# An antibody Fv against ClpS, mutant by mutant

The starting design is an antibody Fv modelled with both chains resting on ClpS, the ATP-dependent Clp protease adapter protein from Actinomycetes. All structures and binding effects here are computed, and none has been measured at the bench.

Target sequence: MTTPVATEQTQVEPAGAEVGAEDSPWQTVVWNDPVNLMSYVTYVFQKLFGYSRDHATKLMLDVHHKGRATVSSGSREKVEADVTRLHAAGLWATMEKA

Starting design: VH: DVQLQESGPSLVKPSQTLSLTCSVTGDVSKVNYISWIRKFPGNRLEYMGYVETSGRTNYNPSLKSRISITRDTSKNQYYLDLNSVTTEDTATYYCANITQTYWGQGTLVTVSA VL: DIVLTQSPATLSVTPGNSVSLSCRASQSVGTSLHWYQQKSHESPRLLIKYVANLISGIPSRFSGSGSGTDFTLSINSVETEDFGMYFCQQWTGSSITFGGGTKLEIK

Computed backbone of the complex, before any changes:
Amino acid sequence: MTTPVATEQTQVEPAGAEVGAEDSPWQTVVWNDPVNLMSYVTYVFQKLFGYSRDHATKLMLDVHHKGRATVSSGSREKVEADVTRLHAAGLWATMEKA
Amino acid sequence: DVQLQESGPSLVKPSQTLSLTCSVTGDVSKVNYISWIRKFPGNRLEYMGYVETSGRTNYNPSLKSRISITRDTSKNQYYLDLNSVTTEDTATYYCANITQTYWGQGTLVTVSA
Amino acid sequence: DIVLTQSPATLSVTPGNSVSLSCRASQSVGTSLHWYQQKSHESPRLLIKYVANLISGIPSRFSGSGSGTDFTLSINSVETEDFGMYFCQQWTGSSITFGGGTKLEIK
């Protein structure tokens, strides 16, 4: 079974200067916050995105150890909604175009 | 707890490079990045940029041609270099983490001939 | 390049009264709007993140509201320790900007 490139975190490699902007996926970025517990962050990723515990834990560890992680990707509208839900959960989140 | 402290010269001449250091002490594991913010006379704040412990940077576009933010993780120090300063760069300079739980005390830098 | 306009520039208030400070963005920032306080001779202090989320240790007399382009910081029953500068800040992505500030002073 081939898994499509279904991760919302897939980056679109920019073309050279003669190729105009593509519809690059937007990315949701969560930043490390010393106030939030690691277990809470893992729980939020599972709750909001439906990730497995292992996947949510890996993302949480990236936030904690690397200072940030891309936790979802997709259309601008989808990522705006994701960021808003993360803010409601008390996490530091921003969005950026891949 | 985490403490941040800015250090460097208080007087810099026009056209020179302003160089400041942010020293991080205490529970340094809680700091993944350091940002620089400055406050002008008249109380306007300007975000300047940040650097992550990985070395990745993000700069205010208005400063991008003149600014460099670097770090030495073995010393837990972060550096601001601002090239070609003018009197308009006179300000109090702060370091902080980007989620702004921790701020330094600030250091006033005057650019004057 | 998102411009944050704060009004009024100066707000005089007698302690015990309540005030509201305005921040208006030149384009939507969603919920990515934060509030800072800076007293004389002190570093800025984060009061509220993401419009309305009060930072631990900040008194409950502070509250925030708004969305999109129009935001308000409210202080119920201003205390003498509250005088100083108040700034809004947006961080929607790679762009981080501050408003021009509102000075809260004793009437």

Numbering is sequential along each chain, without an antibody scheme. Target Trp92 is surrounded by heavy-chain Thr99 and light-chain His34, Leu46, Lys49, Tyr50 and Trp91, while target Trp31 meets aromatic residues from both chains. The light chain also hydrogen-bonds to target His87, and its Lys49 forms a salt bridge with target Asp33.

Each mutant is built on and compared with the reference, the best design so far.

## Around target Trp92, His87 and Glu80

Heavy-chain Thr99Lys + light-chain Thr31Ser is predicted to be severely damaging. In the reference, the CDR-H3 threonine lies against target Trp92 and the CDR-L1 threonine hydrogen-bonds to target His87. The mutant cannot be placed reliably on the target. A long, charged lysine may suit the tryptophan's surroundings poorly, but neither mutation is tested alone.

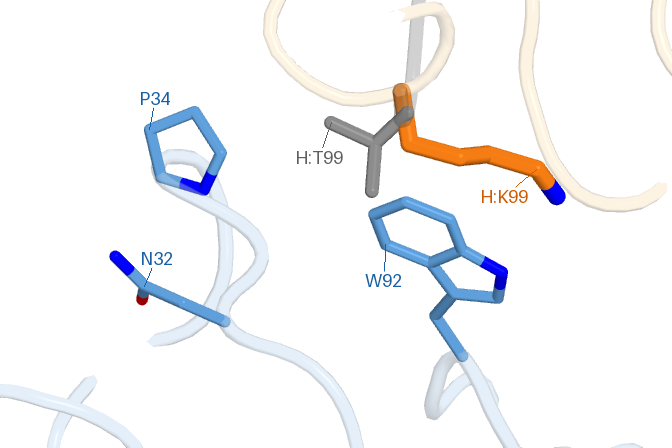
Heavy-chain Thr99Lys near target Asn32, Pro34 and Trp92, with the old side chain gray, the new one orange and target residues blue. Here and below, any dashes link polar atoms that lie close in one sampled model; the text goes by what most predictions agree on, which may be fewer bonds.

Heavy-chain Thr53Tyr + light-chain Gly30Leu is expected to enhance affinity. The CDR-H2 position makes no lasting target contact with either residue, whereas the CDR-L1 leucine reaches target Glu80, which glycine did not. That added packing is a plausible cause, though the tyrosine may contribute indirectly. Both mutations enter the reference.

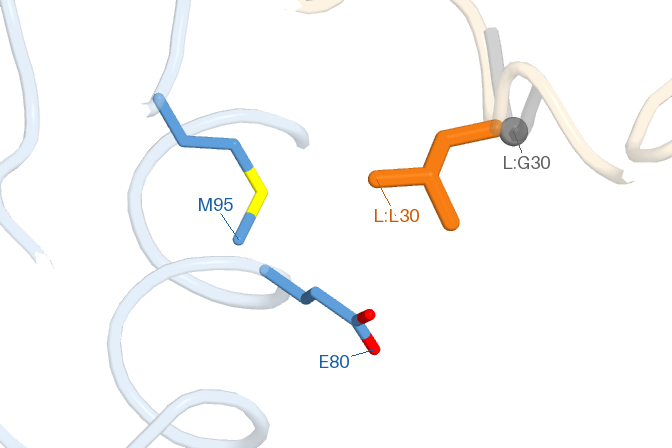
Light-chain Gly30Leu beside target Glu80 and Met95.

## The heavy-chain rim and the light-chain loops

Heavy-chain Val31Ser is predicted to be tolerated, with no clear gain, and is not kept. Neither side chain engages the target from this CDR-H1 position. Nearby, heavy-chain Asn32 loses its hydrogen bond to target Asn32 while heavy-chain Tyr33 gains one to that residue's backbone, perhaps an even trade.

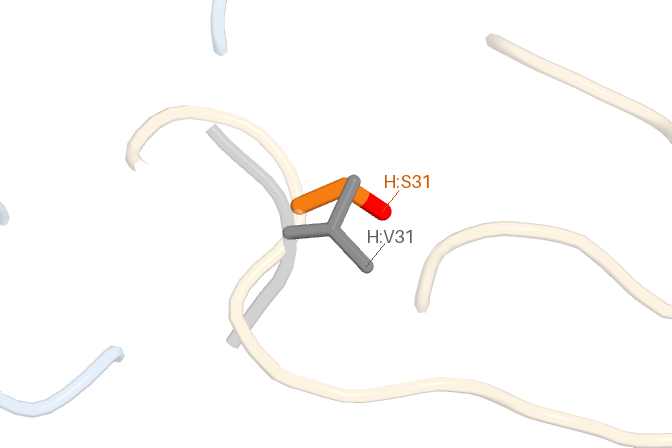
Heavy-chain Val31Ser, with no target residue near enough to draw.

Light-chain Ser32Lys + Asn53Arg is expected to reduce affinity sharply and is dropped. The CDR-L1 serine only grazed target His87 and Ala93, and the CDR-L2 asparagine hydrogen-bonded to the backbone of that histidine. No dependable binding arrangement emerges for the mutant, so crowding by two long cations is only a guess.

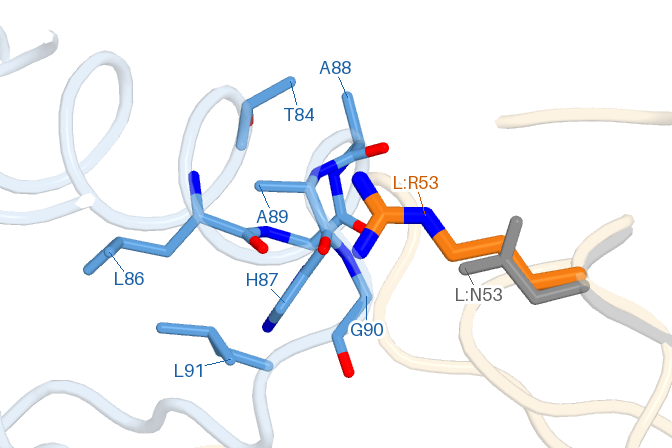
Light-chain Asn53Arg, laid onto the reference pose near target His87, Ala88 and Gly90.

Heavy-chain Lys30His leaves expected affinity about unchanged. Both side chains rest on target Pro34, suggesting that this CDR-H1 contact does not depend on a full positive charge. Lysine stays.

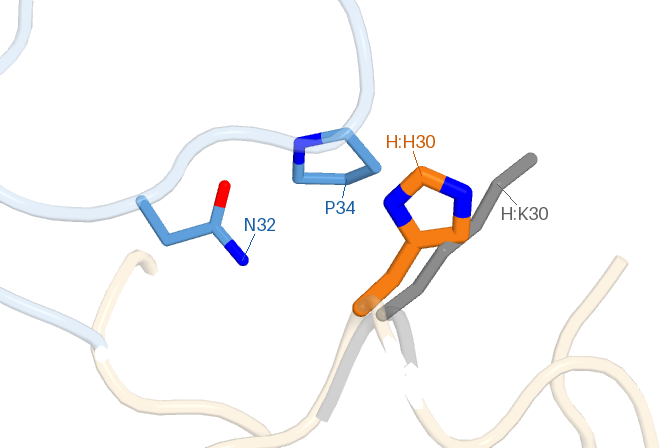
Heavy-chain Lys30His beside target Asn32 and Pro34.

For heavy-chain Asn32Lys + light-chain Ile55Leu, the prediction is neutral. The CDR-H1 lysine replaces a hydrogen bond to target Asn32 with packing and still touches target Gly67. The CDR-L2 position has no persistent contact before or after. That hydrogen bond appears dispensable, and neither mutation is retained.

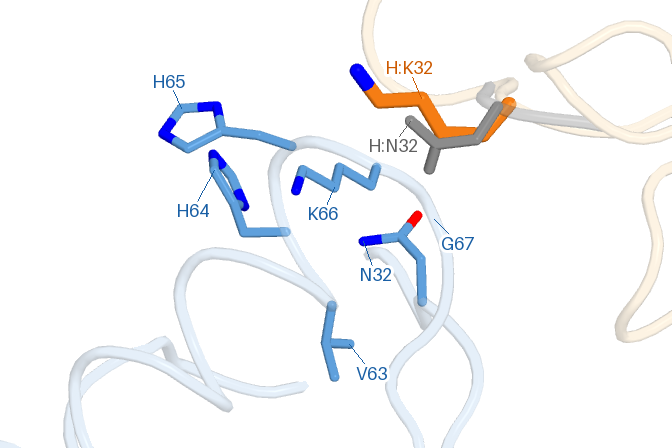
Heavy-chain Asn32Lys among target Asn32, His65, Lys66 and Gly67.

Heavy-chain Tyr102Ser is predicted to be tolerated without benefit. Removing the CDR-H3 ring ends its contact with target Pro34, which apparently contributes little. The reference keeps tyrosine.

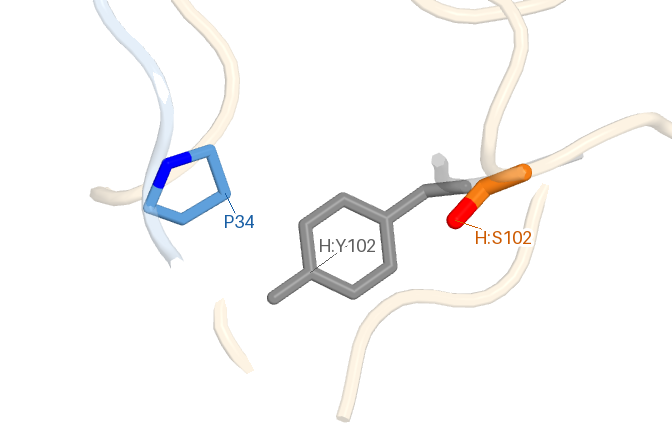
Heavy-chain Tyr102Ser next to target Pro34.

## The target surface from His87 to Met95

Heavy-chain Ser54Asp + light-chain Tyr50Asn is predicted to be highly advantageous. The CDR-H2 position holds no steady contact in either form. In CDR-L2, tyrosine lay against target His87 and Trp92 and hydrogen-bonded to the backbone of target Ala93. Asparagine still touches the histidine, now hydrogen-bonding to it and to the backbone of target Leu91, and light-chain Thr31 gains packing against the same histidine. A compact amide may match these polar groups better than a bulky ring, although this pair alone cannot assign credit. Both mutations are carried forward.

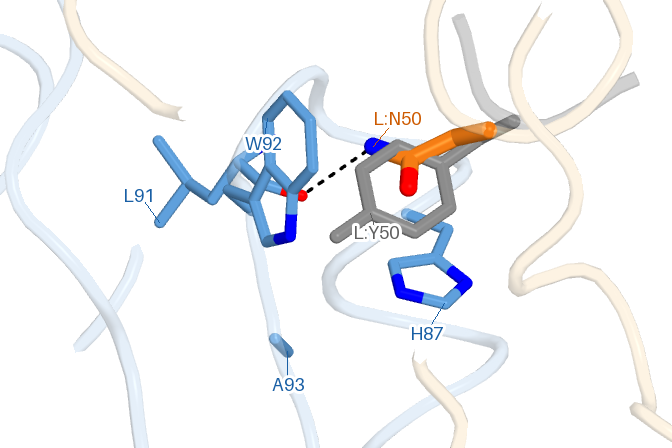
Light-chain Tyr50Asn with target His87, Leu91, Trp92 and Ala93.

With light-chain Leu30Met + Ser32Phe, a large loss of affinity is expected. Methionine preserves the contact with target Glu80. Phenylalanine presses against target Val83, His87, Thr94 and Met95, a region serine only brushed. However, light-chain Thr92 in CDR-L3 loses its backbone hydrogen bond with target Met95, and light-chain Thr31 its packing on target His87. The ring may wedge neighbouring contacts apart. The reference stands.

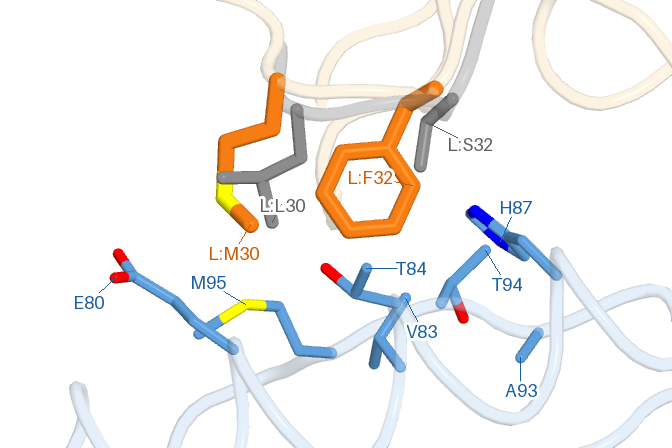
Light-chain Leu30Met + Ser32Phe near target Glu80, Val83, His87 and Met95.

Heavy-chain Thr99Pro is predicted to be advantageous and joins the reference. Threonine touched target Trp92, while proline reaches both that ring and target Trp31. Heavy-chain Tyr33 also gains a hydrogen bond and packing with target Arg68, and light-chain Lys49 settles against target Gly90. Proline's nonpolar ring probably suits the tryptophans and may steady CDR-H3.

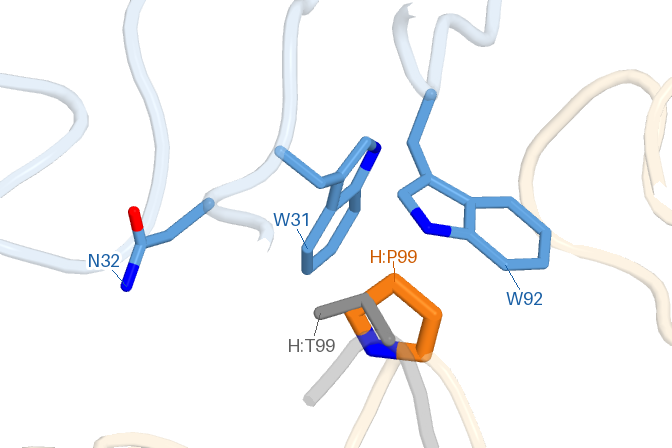
Heavy-chain Thr99Pro beside target Trp31, Asn32 and Trp92.

Light-chain Asn50Leu is expected to reduce affinity greatly. Leucine contacts target His87, Gly90 and Trp92, but its side chain cannot make asparagine's hydrogen bond to the backbone of target Leu91. Heavy-chain Tyr33 also lets go of target Arg68. Since leucine and asparagine are similar in shape, polarity seems to matter here. Asparagine stays.

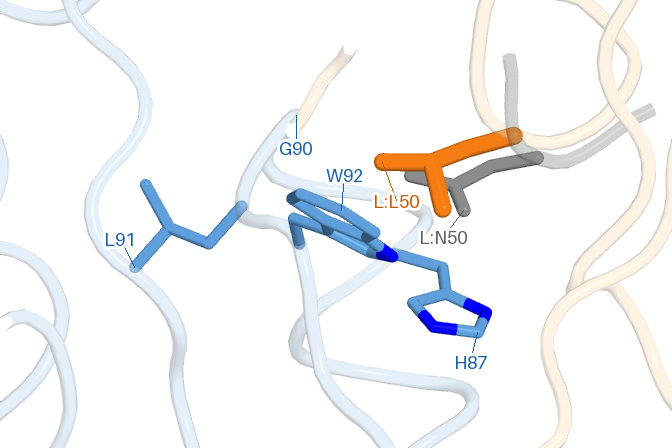
Light-chain Asn50Leu with target His87, Gly90, Leu91 and Trp92.

The reversion light-chain Asn50Tyr is predicted to be strongly damaging and is discarded. Tyrosine recovers its original contacts, but the bond to target Leu91 disappears, as does the one from light-chain Asn53 to the backbone of target His87. Because heavy-chain Asp54 is still present, this mutant isolates the asparagine and supports it as a main source of the earlier gain.

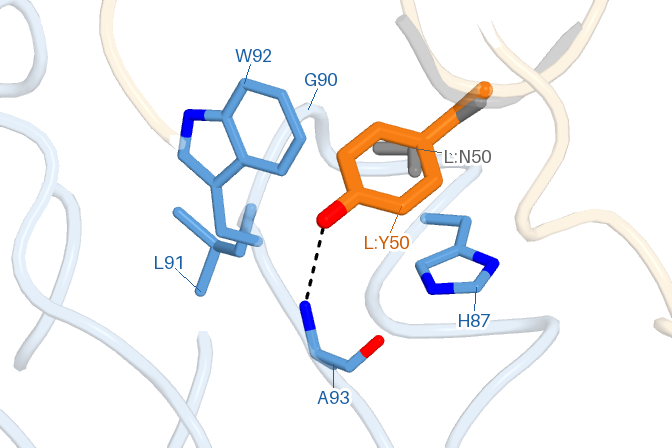
Light-chain Asn50Tyr near target His87, Leu91, Trp92 and Ala93.

Combining light-chain Leu30Ile + Asn50Tyr lowers expected affinity substantially. Isoleucine still touches target Glu80, while tyrosine again exchanges the backbone bond at target Leu91 for one at target Ala93. Heavy-chain Pro99 loses contact with target Trp31. The tyrosine could explain the loss by itself, leaving isoleucine's effect unresolved. Neither is kept.

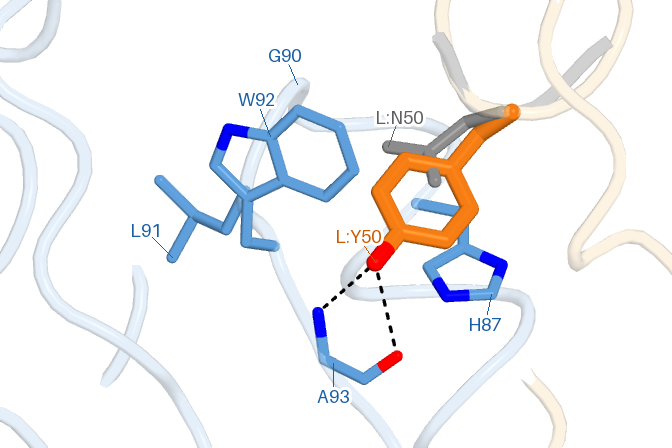
Light-chain Asn50Tyr in the double mutant, with target His87, Leu91, Trp92 and Ala93.

## CDR-H1 and CDR-L1 at target Arg68 and His87

Heavy-chain Tyr33Phe + light-chain Thr31Ile is predicted to be very damaging. Phenylalanine keeps the packing on target Trp31, Gly67 and Arg68, and isoleucine that on target His87. Each lacks a hydroxyl, however, and the hydrogen bonds to the arginine and histidine vanish. Heavy-chain Pro99 also slips off target Trp31. At least one hydroxyl probably matters, though the pair cannot show which. The reference retains both.

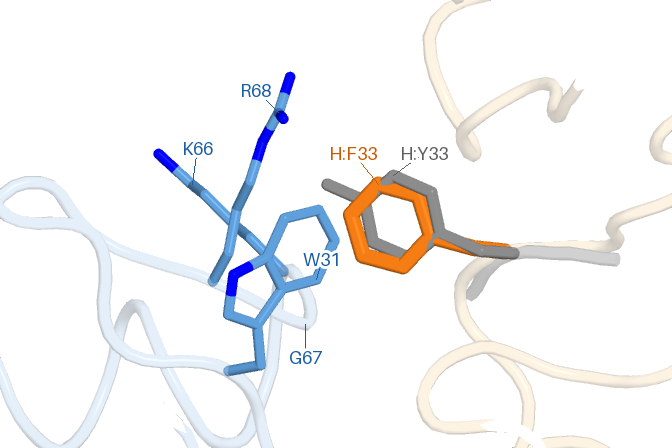
Heavy-chain Tyr33Phe among target Trp31, Lys66, Gly67 and Arg68.

Light-chain Ser32Val is expected to reduce affinity steeply and is not adopted. Valine leans on target His87, which serine only skimmed. The backbone bond with target Met95 shifts from light-chain Thr92 to Gly93, heavy-chain Pro99 leaves target Trp31, and light-chain Lys49 loses its packing on target Gly90. Together with the lysine and phenylalanine mutants, this suggests little room for anything larger than serine.

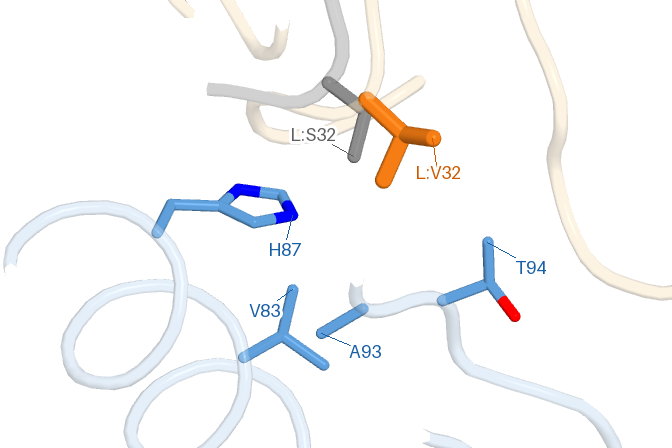
Light-chain Ser32Val beside target Val83, His87, Ala93 and Thr94.

## The whole interface

The best design carries heavy-chain Thr53Tyr + Ser54Asp + Thr99Pro and light-chain Gly30Leu + Tyr50Asn. Together these are expected to enhance affinity greatly over the start, and the interface is modelled with confidence.

Final design: VH: DVQLQESGPSLVKPSQTLSLTCSVTGDVSKVNYISWIRKFPGNRLEYMGYVEYDGRTNYNPSLKSRISITRDTSKNQYYLDLNSVTTEDTATYYCANIPQTYWGQGTLVTVSA VL: DIVLTQSPATLSVTPGNSVSLSCRASQSVLTSLHWYQQKSHESPRLLIKNVANLISGIPSRFSGSGSGTDFTLSINSVETEDFGMYFCQQWTGSSITFGGGTKLEIK

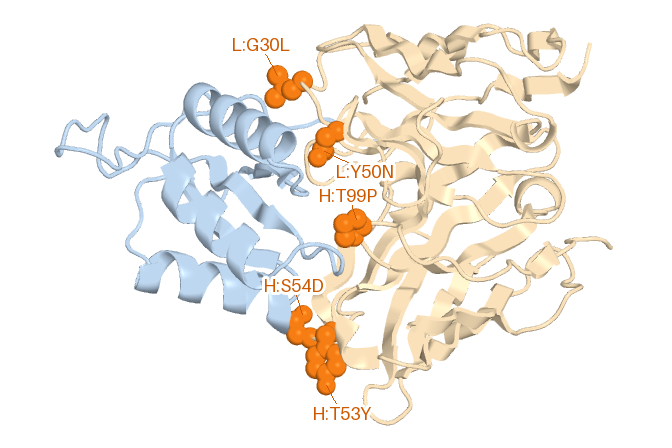
The final complex, with the target pale blue, the binder pale orange and side chains that differ from the start as orange spheres.

The predictions favor nonpolar packing on target Trp31 and Trp92, supplied by heavy-chain Pro99, light-chain Trp91 and their neighbours. Around target His87 they favor small polar residues, most clearly light-chain Asn50, bonded to the backbone of target Leu91, and light-chain Ser32. Paired mutations give less certain support to the hydrogen bonds of heavy-chain Tyr33 and light-chain Thr31 and Asn53, and to light-chain Leu30 against target Glu80. The salt bridge from light-chain Lys49 to target Asp33 persists but is untested, while heavy-chain positions 30, 31, 32 and 102 accept the substitutions tried.

The predictions argue against leucine or tyrosine at light-chain position 50, added bulk at light-chain position 32 and, more tentatively, new long cations beside target Trp92 or His87. Around that histidine, preserving hydrogen bonds to the target backbone appears to be worth more than extra packing.